# Substitutions in a helical minibinder against a GGDEF domain-containing protein

The site on this GGDEF domain-containing protein from Thermotogaceae poses a mixed chemical problem. Aromatic and aliphatic side chains lie among acidic and basic ones on a largely helical surface, so a binder must cover nonpolar groups while accommodating the charges beside them.

Target sequence: MRVYVELSDKDTFEKLCSAISLSGGVVVARQIDADLFVGEKIHSFLGTVLIANEVPEDLTGVIDVLLPSRSLEYYLLKFRMIFYSLAYGVSLEDFLNEEIYKSHRYNFPLSVLMARLMNFDVHFLQRIYNVFKTQARESDKLFVHDSSIIGVLPYTDLEGAKVFAKRVLRRSRTVNYSGKTPELVISVAQVSRDDEAFDLLGKLKFIIERAIQTGQRIVLA

The starting design has 91 residues and meets the target with two helices: MSKEELKKERLEIIKKIYEALFEIQKILLKIPDILPPEFKKVQKIGEETGDKEIRKLEKEIKKEMKEVIKMNNSISKIEWKLNSIANKLKK

Computed backbone of the complex, before any changes:
């Protein structure tokens, strides 16, 4: 787990960095290298461990809230649990299994997509995530998982999911960073009655990895 | 008892409760030390064999690992309630 720490209080900053390292994380010098943000503000797309004296009303994007000016032992305990939760706690898999259940019970179409960069760069990931966010409906849910973007699209059949994927691909052509453009590959599947989230995500990942090898941009599961 | 002595006594009680919750969290962390290596073994076998019973066991173990997370979340909620009470008492 690569962690970027931004904190004004020097003593707390040093304790956070030590606790992260002792818990098996890696403190990175640049935000662009991070999987996780630790600081006094909620990050725009990285999961945030918020350092604050009060819990904010809106916890969107917040993994945990920790108090400032605590002991090294406090931060060590918290980061051991945070890393455990990130590795073995599942919001994506649980969410997707619940949507599959609802789709079956209430008889509505459900589609899932996985997007990955052939030319991975965290700035591309950030900008592409924002493209997904602008194209997503309120009912759609987006996740960042294993350096990929996962879209869960309720009330969307395979054709609708392909339209969404093509729209994201078209919009992604306007993304530029350091003179380069993102090379995005999207795998799409409509959920069937027998699917479980674990198996479905594995199929999408396998298909995307083959598509990267063959240069395809949109691939059906 | 003075108003300041009562305030100090209440803050000390909150501190003792907070310390007890911290000890409970230490006990919970024993599970993260044991279960992840065993889960990874089961996961690897399930991937290599495709055995349905082994994949079912993998899902069951992962469910138990999530219960630790739920318990920790409950402790964290109590910690924040205590912090809120302590902040009001300091005013």
């Amino acid at each position: 787990m690569r962690v970027y720490v931004e904190l004004s209080d020097k003593d707390t900053f040093e304790k956070l960095c030590s606790a992260i390292s002792l818990s098996g994380g890696v403190v990175v010098a640049r935000q662009i290298d991070a999987d996780l943000f630790v600081g006094e503000k909620i990050h725009s797309f990285l999961g945030t461990v918020l350092i604050a004296n009060e819990v904010p009303e809106d916890l969107t994007g917040v993994i945990d809230v920790l108090l400032p000016s605590r002991s090294l032992e406090y931060y060590l305990l918290k980061f051991r649990m945070i890393f455990y939760s990130l590795a073995y706690g599942v919001s994506l898999e649980d969410f997707l299994n619940e949507e599959i259940y609802k789709s079956h019970r209430y008889n509505f179409p459900l589609s899932v997509l996985m997007a990955r960069l052939m030319n991975f760069d965290v700035h591309f990931l950030q900008r592409i995530y924002n493209v997904f966010k602008t194209q997503a409906r309120e009912s759609d849910k987006l996740f960042v998982h294993d350096s990929s973007i996962i879209g869960v699209l309720p009330y969307t059949d395979l054709e609708g999911a392909k339209v969404f994927a093509k729209r994201v691909l078209r919009r992604s052509r306007t993304v530029n960073y350091s003179g380069k453009t993102p090379e995005l590959v999207i795998s799409v599947a409509q959920v069937s009655r027998d699917d479980e989230a674990f198996d479905l995500l594995g199929k999408l990942k396998f298909i995307i990895e083959r598509a990267i090898q063959t240069g395809q941009r949109i691939v059906l599961a | 008892m003075s108003k300041e002595e009562l305030k100090k006594e209440r803050l000390e009680i909150i501190k003792k409760i907070y310390e007890a919750l911290f000890e409970i969290q230490k006990i919970l962390l024993k599970i993260p030390d044991i279960l992840p290596p065993e889960f990874k073994k089961v996961q690897k076998i399930g991937e290599e064999t495709g055995d349905k019973e082994i994949r079912k066991l993998e899902k069951e173990i992962k469910k138990e690992m999530k219960e630790v997370i739920k318990m920790n979340n409950s402790i964290s909620k109590i910690e924040w309630k205590l912090n809120s009470i302590a902040n009001k008492l300091k005013k």

All structures are computed, and each effect on binding is a judgment drawn from a model's assessment of the interface, not a measurement.

1. Between the starting design and a variant with threonine in place of Glu58 and lysine in place of Ile69, the better predicted binder is the starting design, by far. In binder helix 2, Glu58 has no stable target contact, while Ile69 rests against target Tyr84 and Ser85. The variant cannot be placed reliably on the target. Burying a charge at position 69 is a plausible cause, although the two substitutions are not separated.

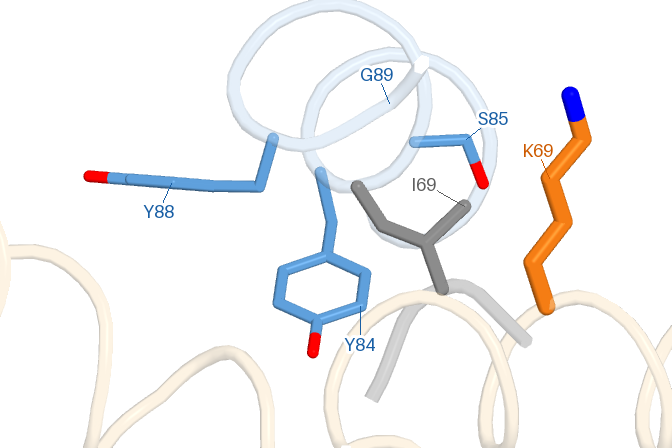
Lysine in place of Ile69 near target Tyr84, Ser85 and Tyr88, with the old side chain gray, the new one orange and target residues blue. Throughout, dashed lines are the polar contacts of just the one model drawn; the text follows the consensus of the predictions, so the two can differ.

2. The variant with histidine in place of Leu28 and leucine in place of Phe39, both in helix 1, behaves as a weaker binder in the model. Position 28 loses its marginal contact with target Met81, while Leu39 still meets target Tyr88. Binder Gln25 also loses its contact with target Leu77 and its hydrogen bond to target Lys78, which may contribute to the decline.

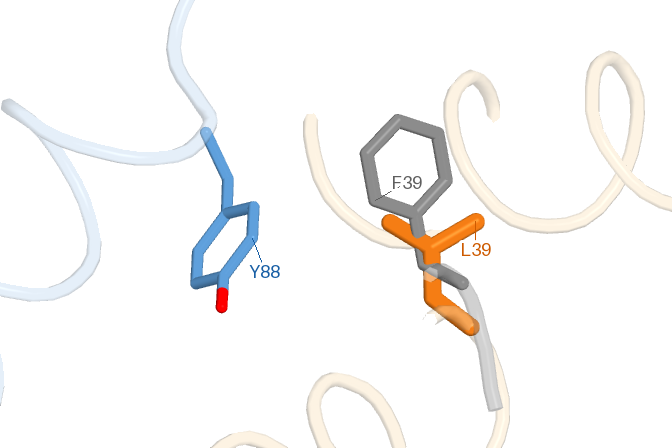
Leucine in place of Phe39, beside target Tyr88.

3. With serine in place of Glu58 and lysine in place of Glu79, predicted binding drops sharply. Glu58 has no lasting partner, but Glu79 in helix 2 forms a salt bridge with target Lys78. The variant yields no dependable bound structure. The charge reversal probably turns an attraction into a repulsion, though a contribution from position 58 cannot be excluded.

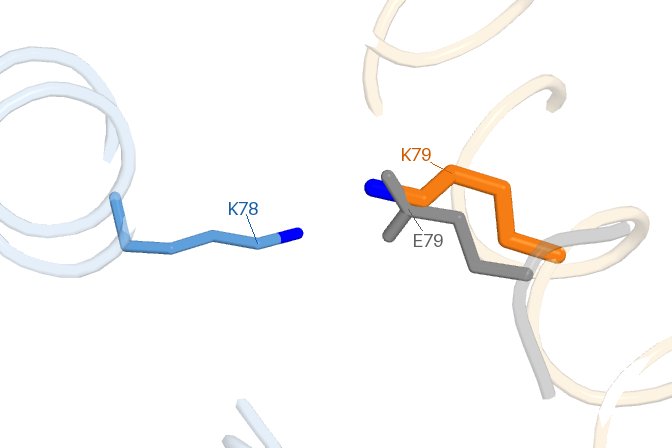
Lysine in place of Glu79, beside target Lys78.

4. The net result of glutamine in place of Arg55 and alanine in place of Trp80 is much poorer predicted binding. In helix 2, Arg55 makes no consistent contact, whereas Trp80 covers target Asn53 to Val55 and Val65 to Leu67 and hydrogen bonds to the Val65 backbone. Alanine can supply neither the broad ring surface nor that bond, which may explain why the model finds no convincing placement.

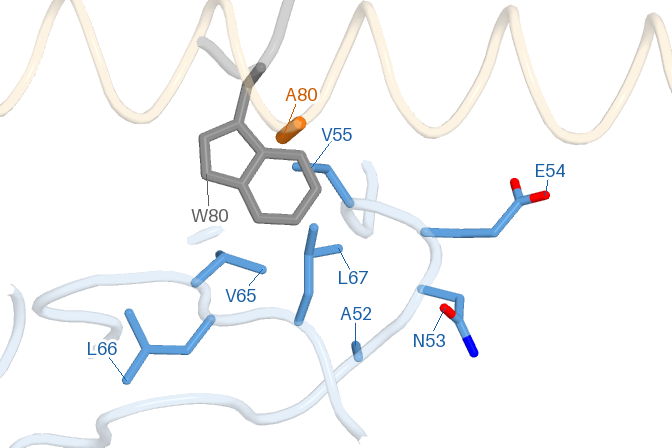
Alanine in place of Trp80, among target Asn53, Glu54, Val55, Val65 and Leu67.

5. For asparagine in place of Arg55 alone, computed binding goes down. Neither side chain engages the target steadily, so the contacts do not explain the result. Asparagine's lower preference for helices is one possibility. The starting design remains the best design so far.

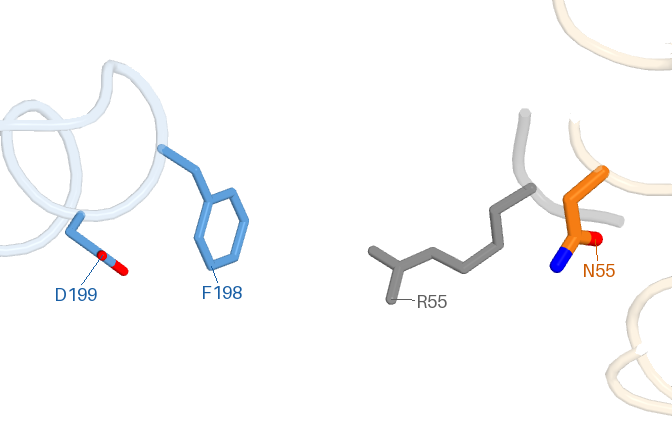
Asparagine in place of Arg55, shown with target Phe198 and Asp199.

6. Of the best design so far and a variant with isoleucine in place of Pro36 and tyrosine in place of Phe39, the better predicted binder is the variant. Both helix 1 positions keep their partners: target Tyr84 and Tyr88 for position 36, and Tyr88 for position 39. Binder Asn87 gains a hydrogen bond to the target Asn53 backbone, while binder Trp80 loses some packing. Replacing proline may regularize the helix, but neither substitution is tested alone. Both are carried forward.

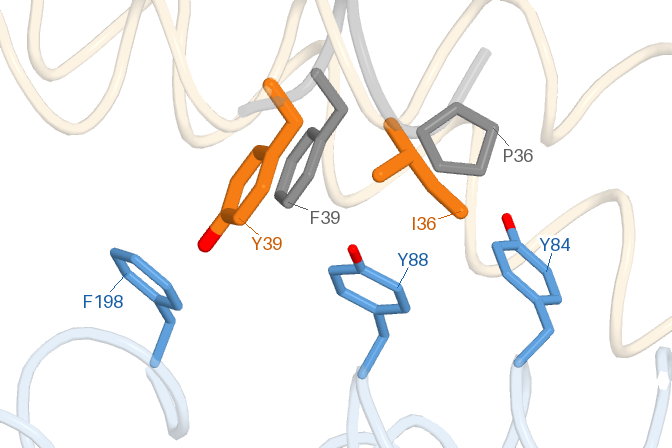
Isoleucine in place of Pro36 and tyrosine in place of Phe39, with target Tyr84, Tyr88 and Phe198.

7. The variant with isoleucine in place of Leu29 is modelled as roughly equivalent to the best design so far. From helix 1, either isomer lies against target Leu77, Arg80 and Met81, consistent with their similar size and nonpolar character. New contacts from binder Tyr18 to target Leu67 and binder Lys62 to target Phe198 bring no clear advantage, and Leu29 stays.

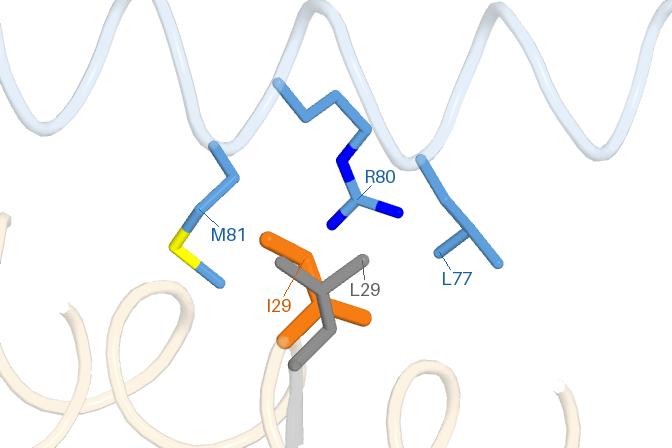
Isoleucine in place of Leu29, with target Leu77, Arg80 and Met81.

8. With isoleucine in place of Asn83, binding rises according to the model. This helix 2 position exchanges a hydrogen bond to the target Asn53 backbone for packing against target Val55 and Leu67, an aliphatic pair that appears to suit a nonpolar partner. In helix 1, Tyr18 gains contact with target Leu67 and a hydrogen bond to target Tyr74, and Glu19 pairs with target Arg70, although Gln25 leaves target Leu77. Ile83 is kept.

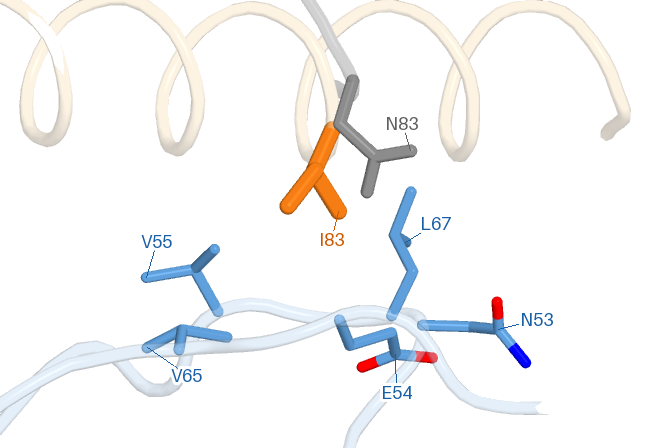
Isoleucine in place of Asn83, near target Asn53, Val55 and Leu67.

9. On balance, methionine in place of Lys62 leaves predicted binding about the same. Lys62 in helix 2 has no regular partner, and methionine reaches target Tyr88. Binder Lys66 also gains contact with that ring while binder Tyr39 loses it, so packing may simply be redistributed. The substitution is not retained.

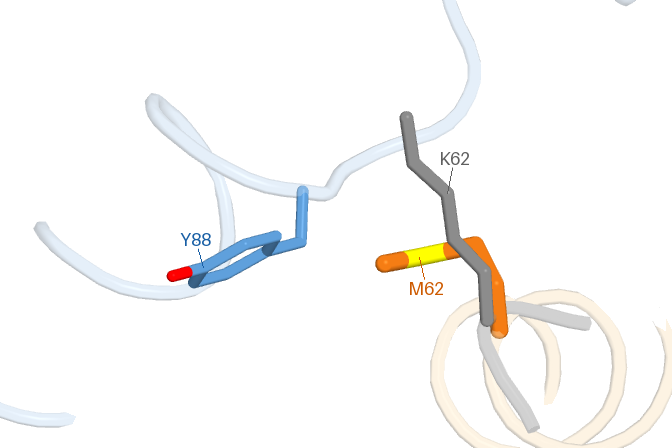
Methionine in place of Lys62, beside target Tyr88.

10. For tryptophan in place of Leu28 and serine in place of Asn72, expected binding goes down. Leu28 only grazes target Met81, and the larger tryptophan finds no stable contact. Asn72 in helix 2 sits against the same methionine, which the shorter serine scarcely reaches. Poorer coverage from these positions may outweigh gains elsewhere, including contact from binder Gln25 to Met81 and a hydrogen bond from binder Asn73 to target Ser85.

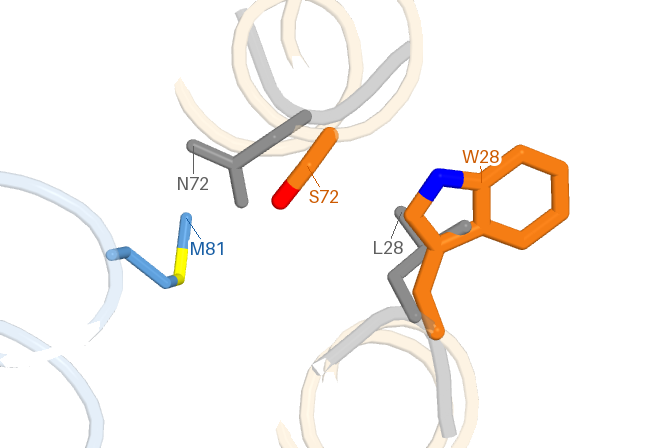
Serine in place of Asn72 and tryptophan in place of Leu28, with target Met81.

11. Between the best design so far and a variant with leucine in place of Tyr18 and asparagine in place of Met65, the model favors the former. Leu18 loses the tyrosine's packing with target Leu67 and Tyr74 and its hydrogen bond to Tyr74. The salt bridge from binder Glu19 to target Arg70 also disappears. Asn65 in helix 2 preserves contact with target Tyr84 and Tyr88 and adds a hydrogen bond to Tyr84. The losses suggest a cost at position 18, but removing methionine's nonpolar bulk could also matter.

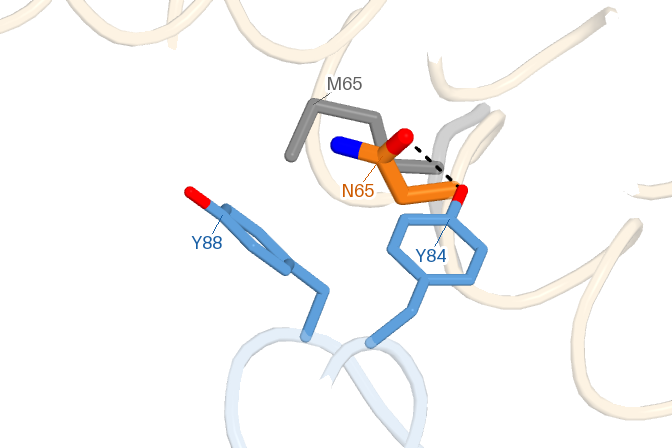
Asparagine in place of Met65, with target Tyr84 and Tyr88.

12. The variant with leucine in place of Ile69 and valine in place of Asn87 is predicted to bind about as well as the best design so far. Leu69 stays against target Tyr84 and Tyr88 and trades target Ser85 for Val90. Late in helix 2, Val87 meets target Glu54 as asparagine does. The packing is largely conserved, and neither substitution is adopted here.

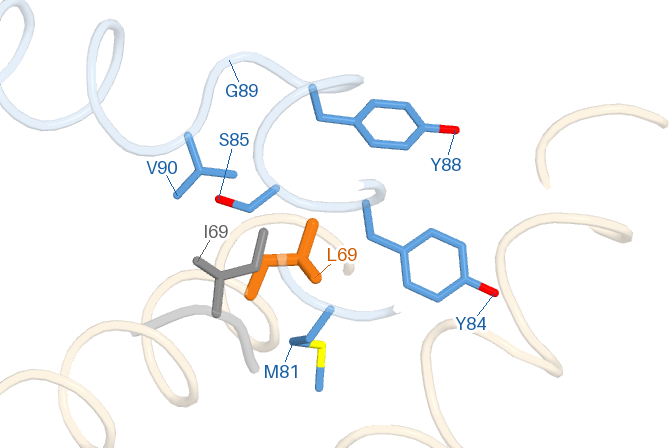
Leucine in place of Ile69, among target Tyr84, Ser85, Tyr88 and Val90.

13. With asparagine in place of Ile36, leucine in place of Lys66 and leucine in place of Ile69, modelled binding rises. Asn36 keeps contact with target Tyr84 and Tyr88 and adds a hydrogen bond to Tyr88. Position 66 in helix 2 gives up contact with target Gly89 and a salt bridge to target Asp94, settling against target Tyr88, Val90 and Glu93. Leu69 again reaches Val90, and binder Lys59 gains contact with target Phe198 and a salt bridge to target Asp199. The leucines may form a continuous nonpolar patch, though no single substitution can be credited. All three are carried forward.

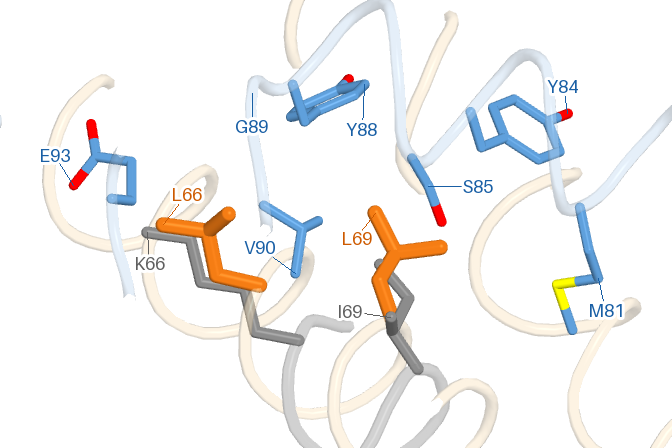
Leucines in place of Ile69 and Lys66, with target Tyr84, Tyr88, Val90 and Glu93.

14. The net result of glutamate in place of Lys15 and phenylalanine in place of Lys62 is improved predicted binding. In helix 1, Glu15 forms a salt bridge with target Arg70, where lysine has no steady partner. Lys62 by now touches target Tyr88 and Phe198 and pairs with target Glu93. Phenylalanine forfeits the charge pair but lies against all three, while binder Asn36 and Leu66 lose packing with Tyr88. Charge matching, aromatic packing or both could account for the gain, and both substitutions are kept.

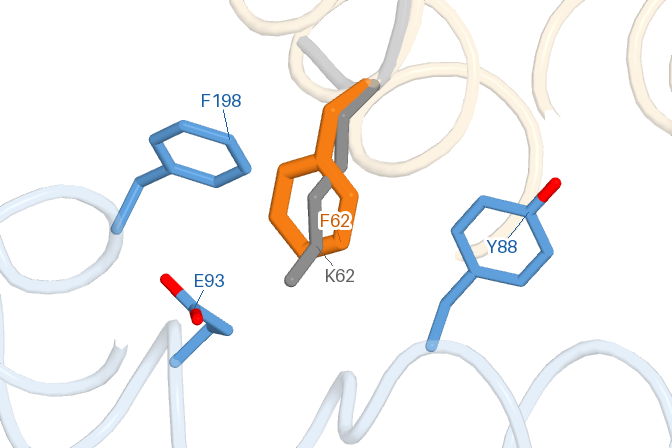
Phenylalanine in place of Lys62, among target Tyr88, Glu93 and Phe198.

15. For serine in place of Asn72 and proline in place of Glu79, computed binding goes down. Serine again makes only glancing contact with target Met81. Proline removes the salt bridge to target Lys78 and may distort helix 2. Polar links from binder Tyr18, Glu19 and Asn87 are lost as well. Both positions figure in earlier weaker predictions, but neither is ever changed alone.

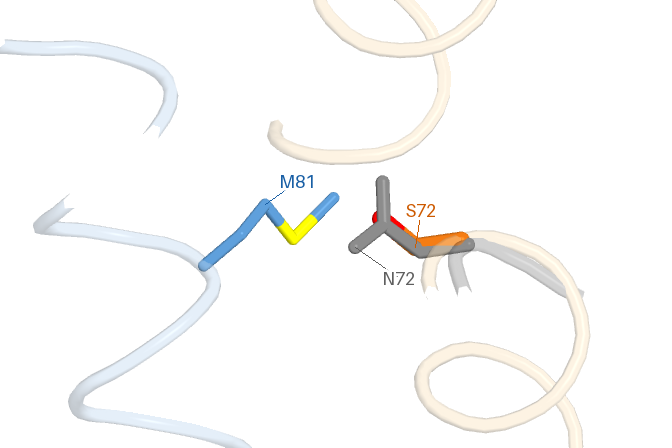
Serine in place of Asn72, beside target Met81.

The best design overall is variant 14, which has a confidently modelled interface and is predicted to bind far better than the start. It carries Glu15, Asn36, Tyr39, Phe62, Leu66, Leu69 and Ile83.

Final sequence: MSKEELKKERLEIIEKIYEALFEIQKILLKIPDILNPEYKKVQKIGEETGDKEIRKLEKEIFKEMLEVLKMNNSISKIEWKLISIANKLKK

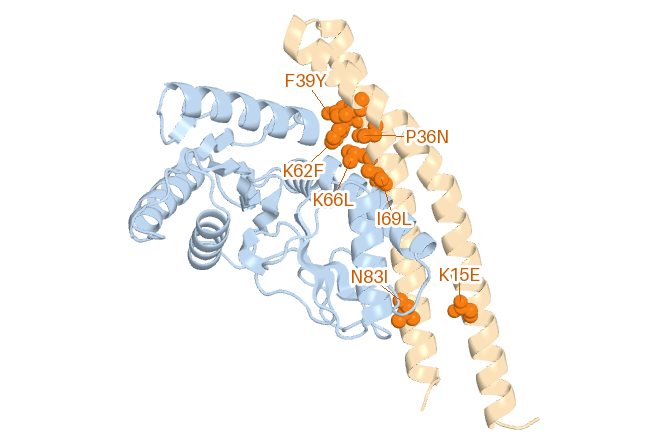
The whole final complex, with the target pale blue, the binder pale orange and side chains that differ from the start as orange spheres.

The predictions favor a binder that covers target Tyr84, Tyr88, Val90 and Phe198 with aromatic side chains at positions 39 and 62, aliphatic ones at 65, 66 and 69, and a hydrogen-bonding asparagine at 36. Leucine or isoleucine at 29 suits target Leu77 and Met81, with Asn72 also covering the methionine. Around target Val55 and Leu67, the preferred binder residues are Trp80, Tyr18 and Ile83, the last being the only gain traced to a single substitution. Acidic side chains at 15, 19 and 79 complement target Arg70 and Lys78.

The predictions disfavor variants with lysine at 69, lysine or proline at 79, smaller side chains at 18, 39, 65, 72 or 80, or histidine or tryptophan at 28, although all of this evidence comes from paired substitutions. Asparagine at 55 is disfavored on its own, so even a position without steady target contact cannot be assumed free to change.